How does a binder grip a surface where oily patches lie right beside charges of both signs? Covering the hydrocarbon is favorable, but pulling water away from a charged group has a cost. That was the problem posed by an Alba-like domain-containing DNA/RNA-binding protein from Heterotrichida, and the binder was a nanobody. Every statement about binding here rests on an assessment of predicted structures, so both contacts and outcomes were computed, not measured.

The target sequence was: MERNKEVRVGLSKPYTSYVGASKEILKETGNVELHGLGEATANAVRAGEMLCSLGYATLEKFETLSVSEPDRSGVSRTRAKVIIKLTKAAGFDKAYDDFKNSRTNKKE

The starting nanobody was: QWQLVESGGGLVQAGGSLRLSCTASGRPISTDLMGWYRQTAGNEREWVAFIFTGGILVYADSVKGRFTISRDNAKNTVYLQMNSLKPEDTAVYYCARYVLHPETEGGDLYWGQGTPVTVSS

This is the structural model for those sequences.
């Protein structure tokens, strides 16, 4: 089994923090998996689209499944899960450096 | 200012078809991630289909082969063609629009009002 760099996407952080984490994983390993459960699926999809749209990644596979997990009251509920598998895009280095340079040139 | 208006829902017998429409205001949808979600009572919204800005189409397993997402950029509208409908497809269907802001690597999410679909056996 190949080891994957999983990013578990939640609701407590902005989805852009997952974009940042995924960029570093892509730089180091060449692939990343975004995992979103329930309401966090929206954040996972947003992060995945951002990575692809900005030229960091290509969509390798988009998976959905159902899981049963207890809610805060202890009642088990079936929840949707997405797993978004991304591979490093050919233009990754340029996009990574361009964004990094734009941040170092920011004023205030 | 940003509006999404869904239409096309209704009552249909199992095995039937419906086409949902989602018309967006503002800038062209060709620059955004568009998708459909659905929600049954007492449950969270579940993902159904996306059309990525590059044109890639993805579907939930439960609808693959039966539903087709498409867009008409001239009408700024995304569609969900639903064929071979089952009672399990009964839900309120929501259009979602992710408006991307590349300069900040951020974006905004907008939802429509929802359009109810009931599939009777």
């Amino acid at each position: 089994m190949e080891r994957n760099k999983e990013v578990r996407v939640g609701l407590s952080k902005p989805y852009t923090s997952y974009v940042g984490a995924s960029k570093e994983i892509l730089k180091e390993t060449g692939n990343v998996e975004l995992h979103g459960l329930g309401e966090a699926t929206a954040n996972a999809v947003r992060a995945g689209e951002m990575l692809c749209s900005l030229g960091y990644a290509t969509l390798e596979k988009f998976e959905t499944l159902s899981v049963s997990e207890p809610d805060r009251s202890g009642v088990s509920r079936t929840r949707a899960k997405v797993i978004i598998k991304l591979t490093k895009a050919a233009g990754f280095d340029k996009a990574y450096d361009d964004f990094k340079n734009s941040r170092t040139n920011k004023k205030e | 200012q940003w509006q999404l208006v869904e239409s096309g829902g209704g009552l249909v017998q199992a095995g039937g078809s419906l086409r949902l429409s989602c018309t967006a205001s503002g800038r062209p949808i060709s620059t955004d991630l568009m998708g459909w979600y659905r929600q049954t009572a007492g449950n969270e919204r579940e993902w159904v289909a996306f059309i990525f800005t590059g044109g890639i189409l993805v579907y939930a397993d439960s609808v693959k082969g039966r539903f087709t997402i498409s867009r008409d950029n001239a009408k700024n509208t995304v569609y969900l063609q639903m064929n071979s409908l089952k009672p399990e497809d009964t839900a309120v269907y929501y259009c979602a629009r992710y408006v991307l802001h590349p300069e900040t690597e951020g974006g905004d999410l907008y939802w429509g009002q929802g359009t109810p679909v009931t599939v009777s056996s």

Residues are numbered sequentially along each chain, not by an antibody scheme. The site spanned a helix bearing the target's V45, R46, E49 and M50, and a strand bearing its F62 and T64. Each variant was made from the current lead and compared with it, beginning with the starting design.

G107F, in CDR3, left predicted affinity about the same. The glycine backbone had hydrogen-bonded to target Y15 and R46, whereas the phenylalanine lay against target T41, A80 and V82 in a shifted pose. Binder E44 also lost its salt bridge to target R79, so new packing may have been paid for in polar contacts. The mutation was not kept.

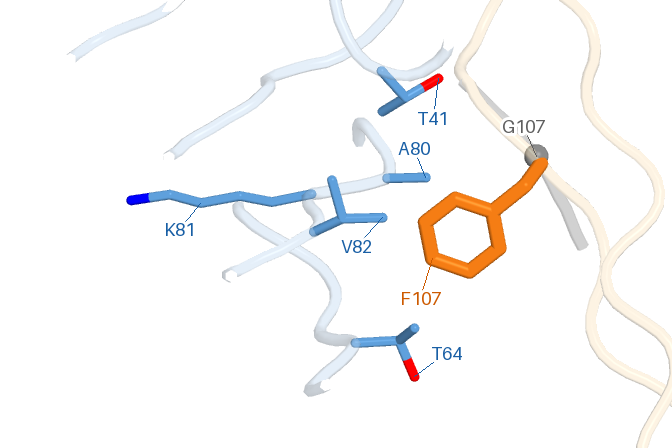
G107F is shown with the old binder laid onto the new pose, the old residue in gray, the new in orange, and target residues including T41, A80 and V82 in blue. In every panel, a dashed line is a polar contact in that particular model; some don't hold up in repeat predictions, and the text doesn't count them.

With P102I, also in CDR3, predicted affinity decreased. The proline had rested on target L54, and the variant could not be placed reliably on the target. Isoleucine is hydrophobic too, so the missing ingredient may have been proline's restraint on the loop backbone.

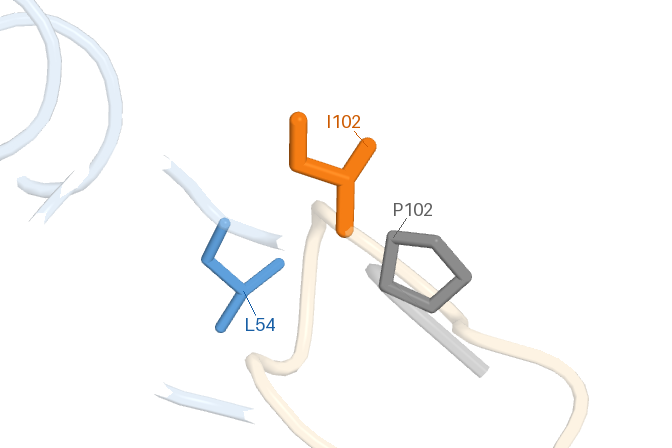
P102I is shown beside target L54.

The CDR3 mutation L100D made no appreciable difference to predicted affinity. Leucine had touched target E49 and M50. Aspartate still reached M50 but put a negative charge near E49, which lost its hydrogen bond from binder T53. The contacts did not explain why this was tolerated, and leucine stayed.

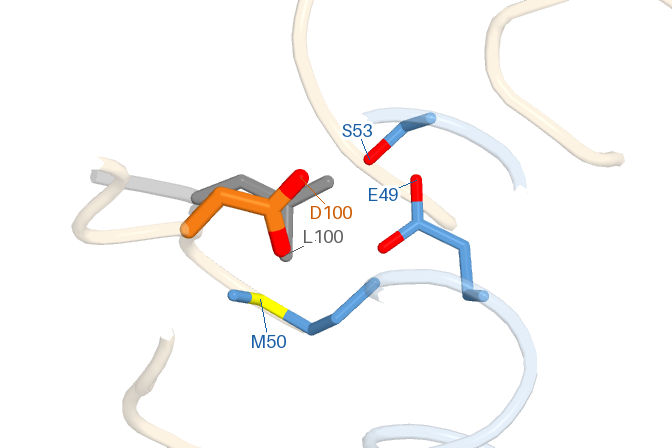
L100D appears with target E49, M50 and S53.

F52L, in CDR2, increased predicted affinity. Phenylalanine had lain against target E49 and L59, while leucine contacted E49 and F62, and neighboring binder T53 gained a backbone hydrogen bond to E49. The smaller side chain plausibly let the loop settle closer to the helix. This variant became the current lead.

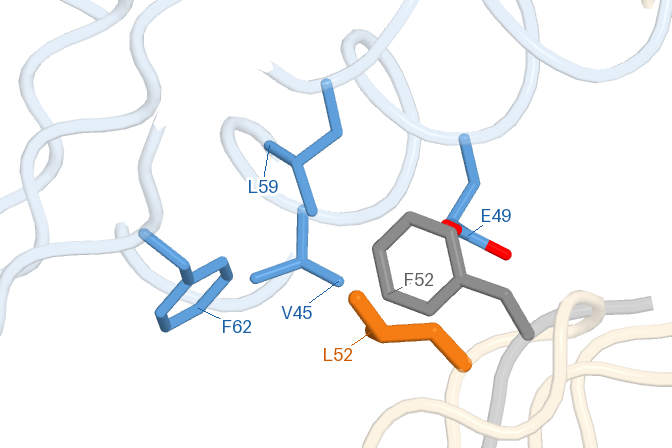
F52L is drawn among target V45, E49, L59 and F62.

Combining V58N in CDR2 with E105T in CDR3 decreased predicted affinity sharply. Binder V58 had covered target F62. Binder E105 had formed a salt bridge with target K23 and a hydrogen bond with Y56, while nestling against the target's L54, Y56 and F99. No dependable pose emerged, and either mutation could have been responsible.

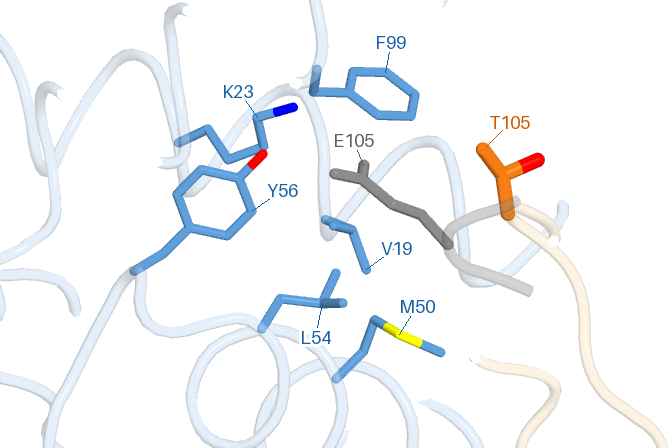
E105T is laid onto the earlier pose, near target K23, L54, Y56 and F99.

E105L alone produced a large decrease in predicted affinity, and the binding geometry was uncertain. Leucine can offer hydrocarbon to the target's L54 and F99, but it cannot pair with K23 or accept a hydrogen bond from Y56. That suggested that the carboxylate was the valuable part of this residue.

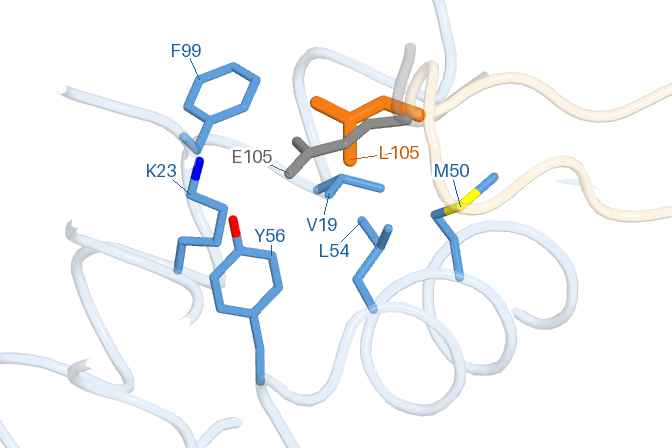
E105L is shown with target K23, L54, Y56 and F99.

When L100F and E105I were made together in CDR3, predicted affinity decreased. The first put a bulky ring where leucine had met target M50, and the second removed the charge that paired with target K23. Without a trustworthy pose or either single mutant, their effects could not be separated.

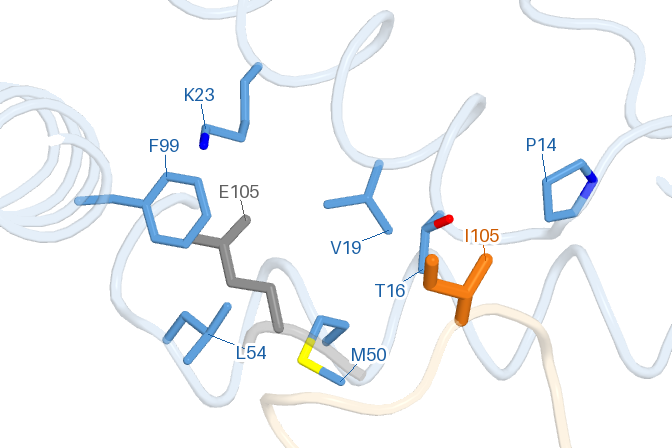
E105I is overlaid on the earlier pose, with target P14, K23, M50 and L54.

F50S, in CDR2, paired with E105I, decreased predicted affinity steeply. Serine would cover little of target V45, where the phenyl ring had sat, and isoleucine could not replace glutamate's polar contacts. Both losses may have mattered, but the modelled complex was too uncertain to say.

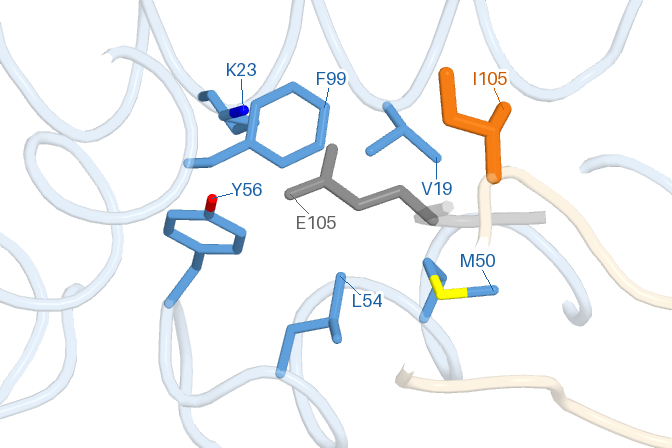
E105I is placed on the earlier pose, beside target V19, K23, Y56 and F99.

The CDR2 pair L52I and I56R left predicted affinity essentially unchanged. Isoleucine at 52 kept the contact with target E49 but lost F62, and arginine at 56 only grazed target L59 and F62. Elsewhere, binder P102 gained contact with target L54. Position 56 was probably peripheral enough to tolerate a charge. Neither mutation was carried forward.

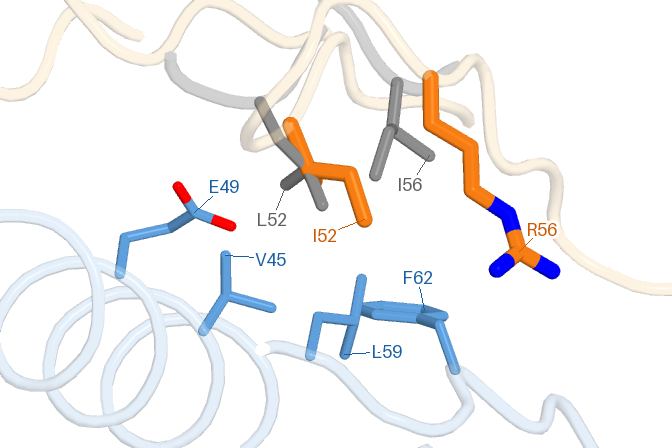
L52I and I56R appear with target V45, E49, L59 and F62.

L33K in CDR1, together with E105I, greatly decreased predicted affinity. Binder L33 had leaned on target E49, so lysine might in principle have formed a salt bridge, but there was no reliable pose to show one. Because the glutamate at 105 was removed too, this said little about lysine itself.

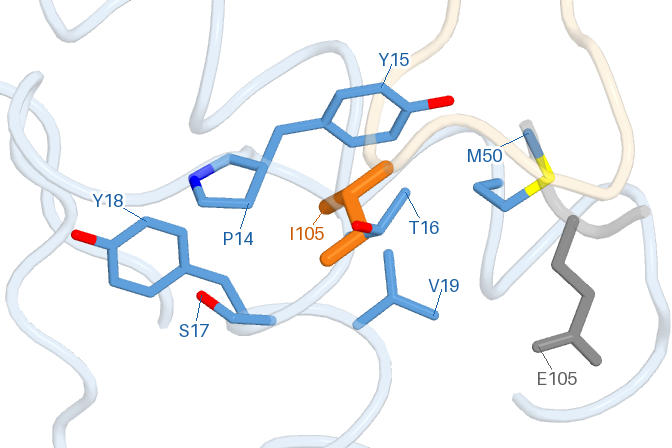
E105I is superimposed on the earlier pose, near target P14, Y15, V19 and M50.

The single mutation F50R caused a steep decrease in predicted affinity. Phenylalanine had made a nonpolar contact with target V45, and the arginine variant had no well-defined placement. A likely reason was the cost of burying a charge against a hydrophobic patch.

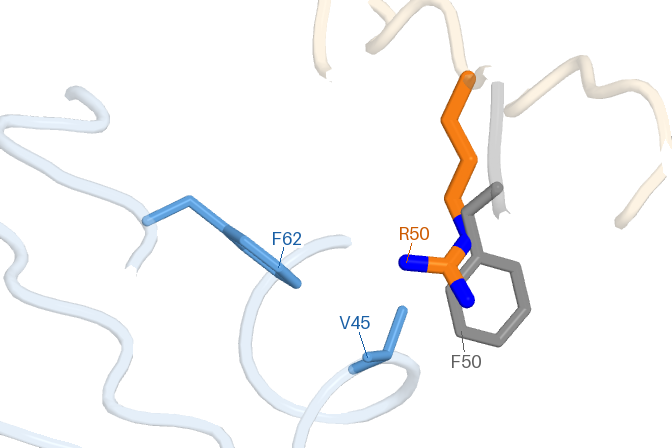
F50R is shown with target V45 and F62.

With Y98R, in CDR3, predicted affinity decreased greatly. Tyrosine had hydrogen-bonded to target Y15 and lain against both Y15 and R46. Arginine would bring a positive charge up to R46, although repulsion remained an inference because the new complex could not be modelled with confidence.

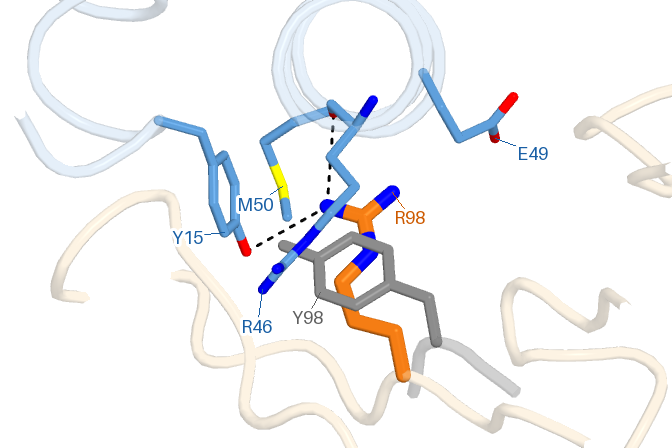
Y98R is drawn with target Y15, R46, E49 and M50.

The CDR3 pair E103L and E105M decreased predicted affinity. Binder E103 had only skimmed target F99, whereas binder E105 had held target K23 and Y56. No reliable pose resulted. The loss of the carboxylate at 105 fitted the earlier pattern, but a contribution from E103L could not be excluded.

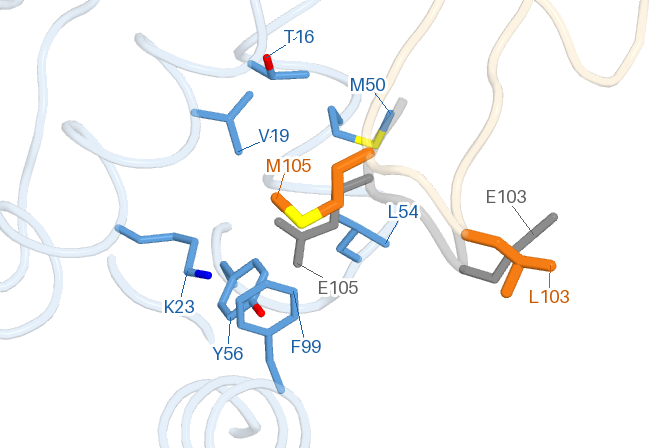
E105M and E103L appear with target K23, L54, Y56 and F99.

G54S in CDR2 and Y98H in CDR3 together increased predicted affinity. Glycine had made no consistent contact, and serine just brushed target E49. Histidine gave up tyrosine's contacts with target Y15, but stayed against R46 and added a hydrogen bond to it. Binder W47 and P102 also gained packing against target T41 and L54, respectively. A smaller, largely neutral ring may have suited R46, though neither mutation was tested alone. Both joined F52L in the current lead.

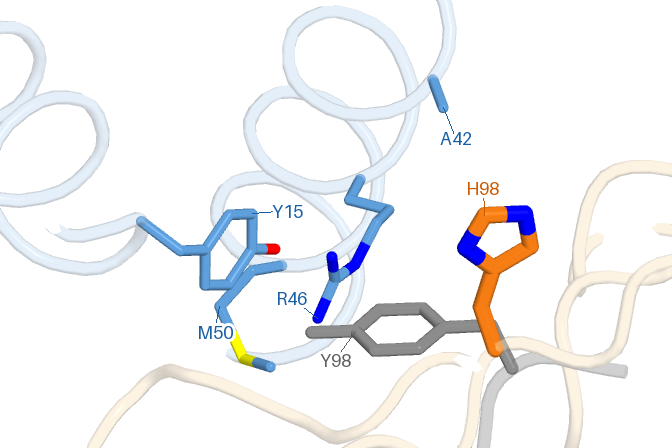
Y98H is shown with target Y15, A42, R46 and M50.

With the CDR1 mutation L33Q, predicted affinity decreased. Leucine had spanned target V45, R46 and E49, while glutamine touched only E49. New hydrogen bonds from binder T53 to target S53 and from binder H98 to target Y15 apparently did not make up for the lost packing. This stretch of helix seemed to prefer a nonpolar cover, even over the stems of its charged residues.

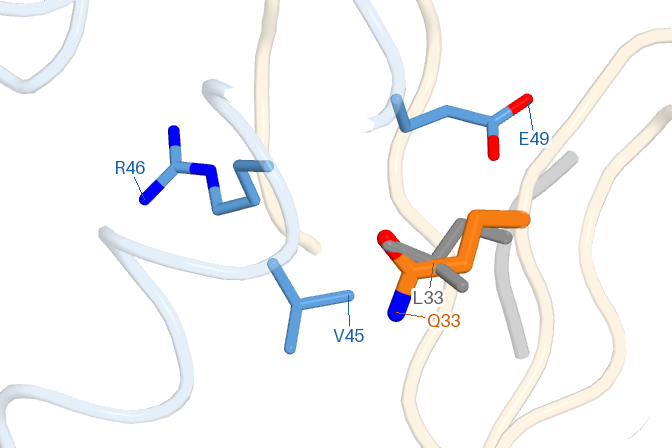
L33Q is drawn beside target V45, R46 and E49.

H98P increased predicted affinity. Proline lost histidine's hydrogen bond to target R46 but still lay against it. In the binder's framework, Y37 exchanged packing on target A42 for hydrogen bonds to T41 and the A42 backbone, N43 gained a hydrogen bond to target R77, and the charge of E44 no longer sat close to target E39. A compact, rigid residue may have let the framework seat better. This variant became the current lead.

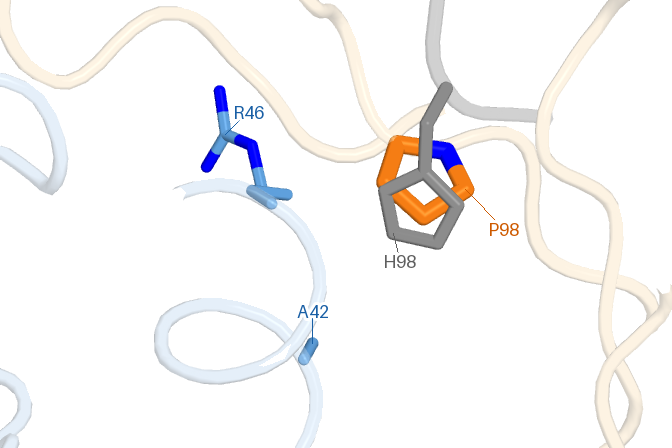
H98P is shown with target A42 and R46.

For L109E, in CDR3, predicted affinity decreased sharply. Leucine had made only glancing contact with target A42 and R46, and glutamate formed a salt bridge with R46. However, binder L33 lost its contact with R46, binder Y37 lost its hydrogen bonds, and binder E44 again approached the like charge of target E39. The new ion pair apparently came at the expense of the surrounding fit, and leucine stayed.

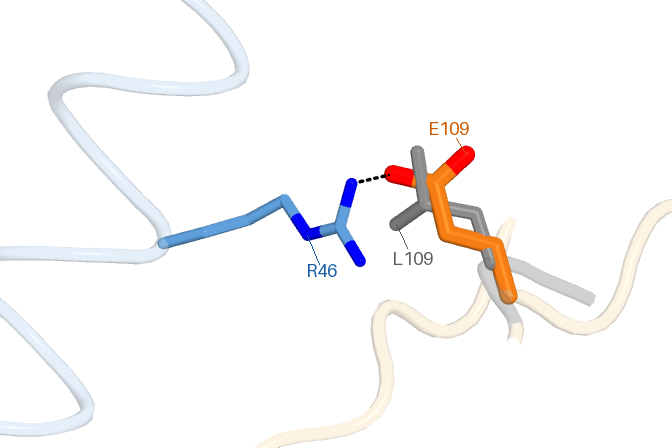
L109E is shown beside target R46, with the old binder laid onto the new pose.

The best design overall carried F52L, G54S and Y98P relative to the start, with a large increase in predicted affinity and a confidently modelled interface.

Its sequence was: QWQLVESGGGLVQAGGSLRLSCTASGRPISTDLMGWYRQTAGNEREWVAFILTSGILVYADSVKGRFTISRDNAKNTVYLQMNSLKPEDTAVYYCARPVLHPETEGGDLYWGQGTPVTVSS

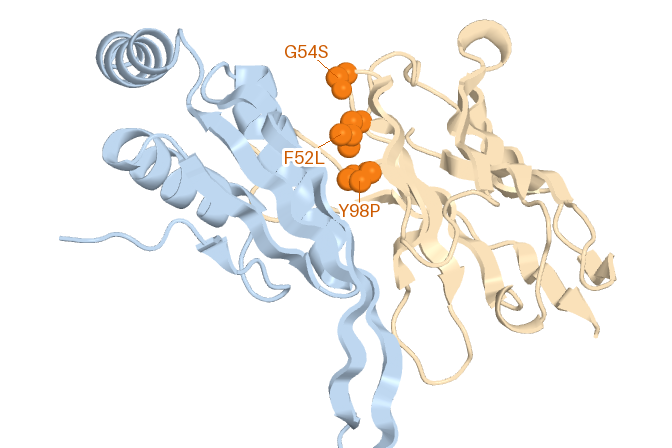
The whole final complex is shown with the target in pale blue, the binder in pale orange and the side chains that differ from the start as orange spheres.

So what did this target want from a binder? The predictions favored a nonpolar center, with binder L33 and F50 over target V45, and binder W47, L52 and V58 around target F62. Leucine did better than phenylalanine at 52, and compact, uncharged proline did best at 98, against target R46. Polar contacts surrounded that center, joining binder Y37 to target T41, N43 to R77, E44 to R79 and T53 to E49.

In CDR3, the predictions also favored keeping P102 and E105. Every variant that replaced E105 lost predicted affinity, although in the final model it lay against target P14 rather than K23, so its exact role remained uncertain. The changes to avoid were arginine at binder position 50 or 98, glutamine at 33 and glutamate at 109, where even a new salt bridge came with a poorer predicted fit.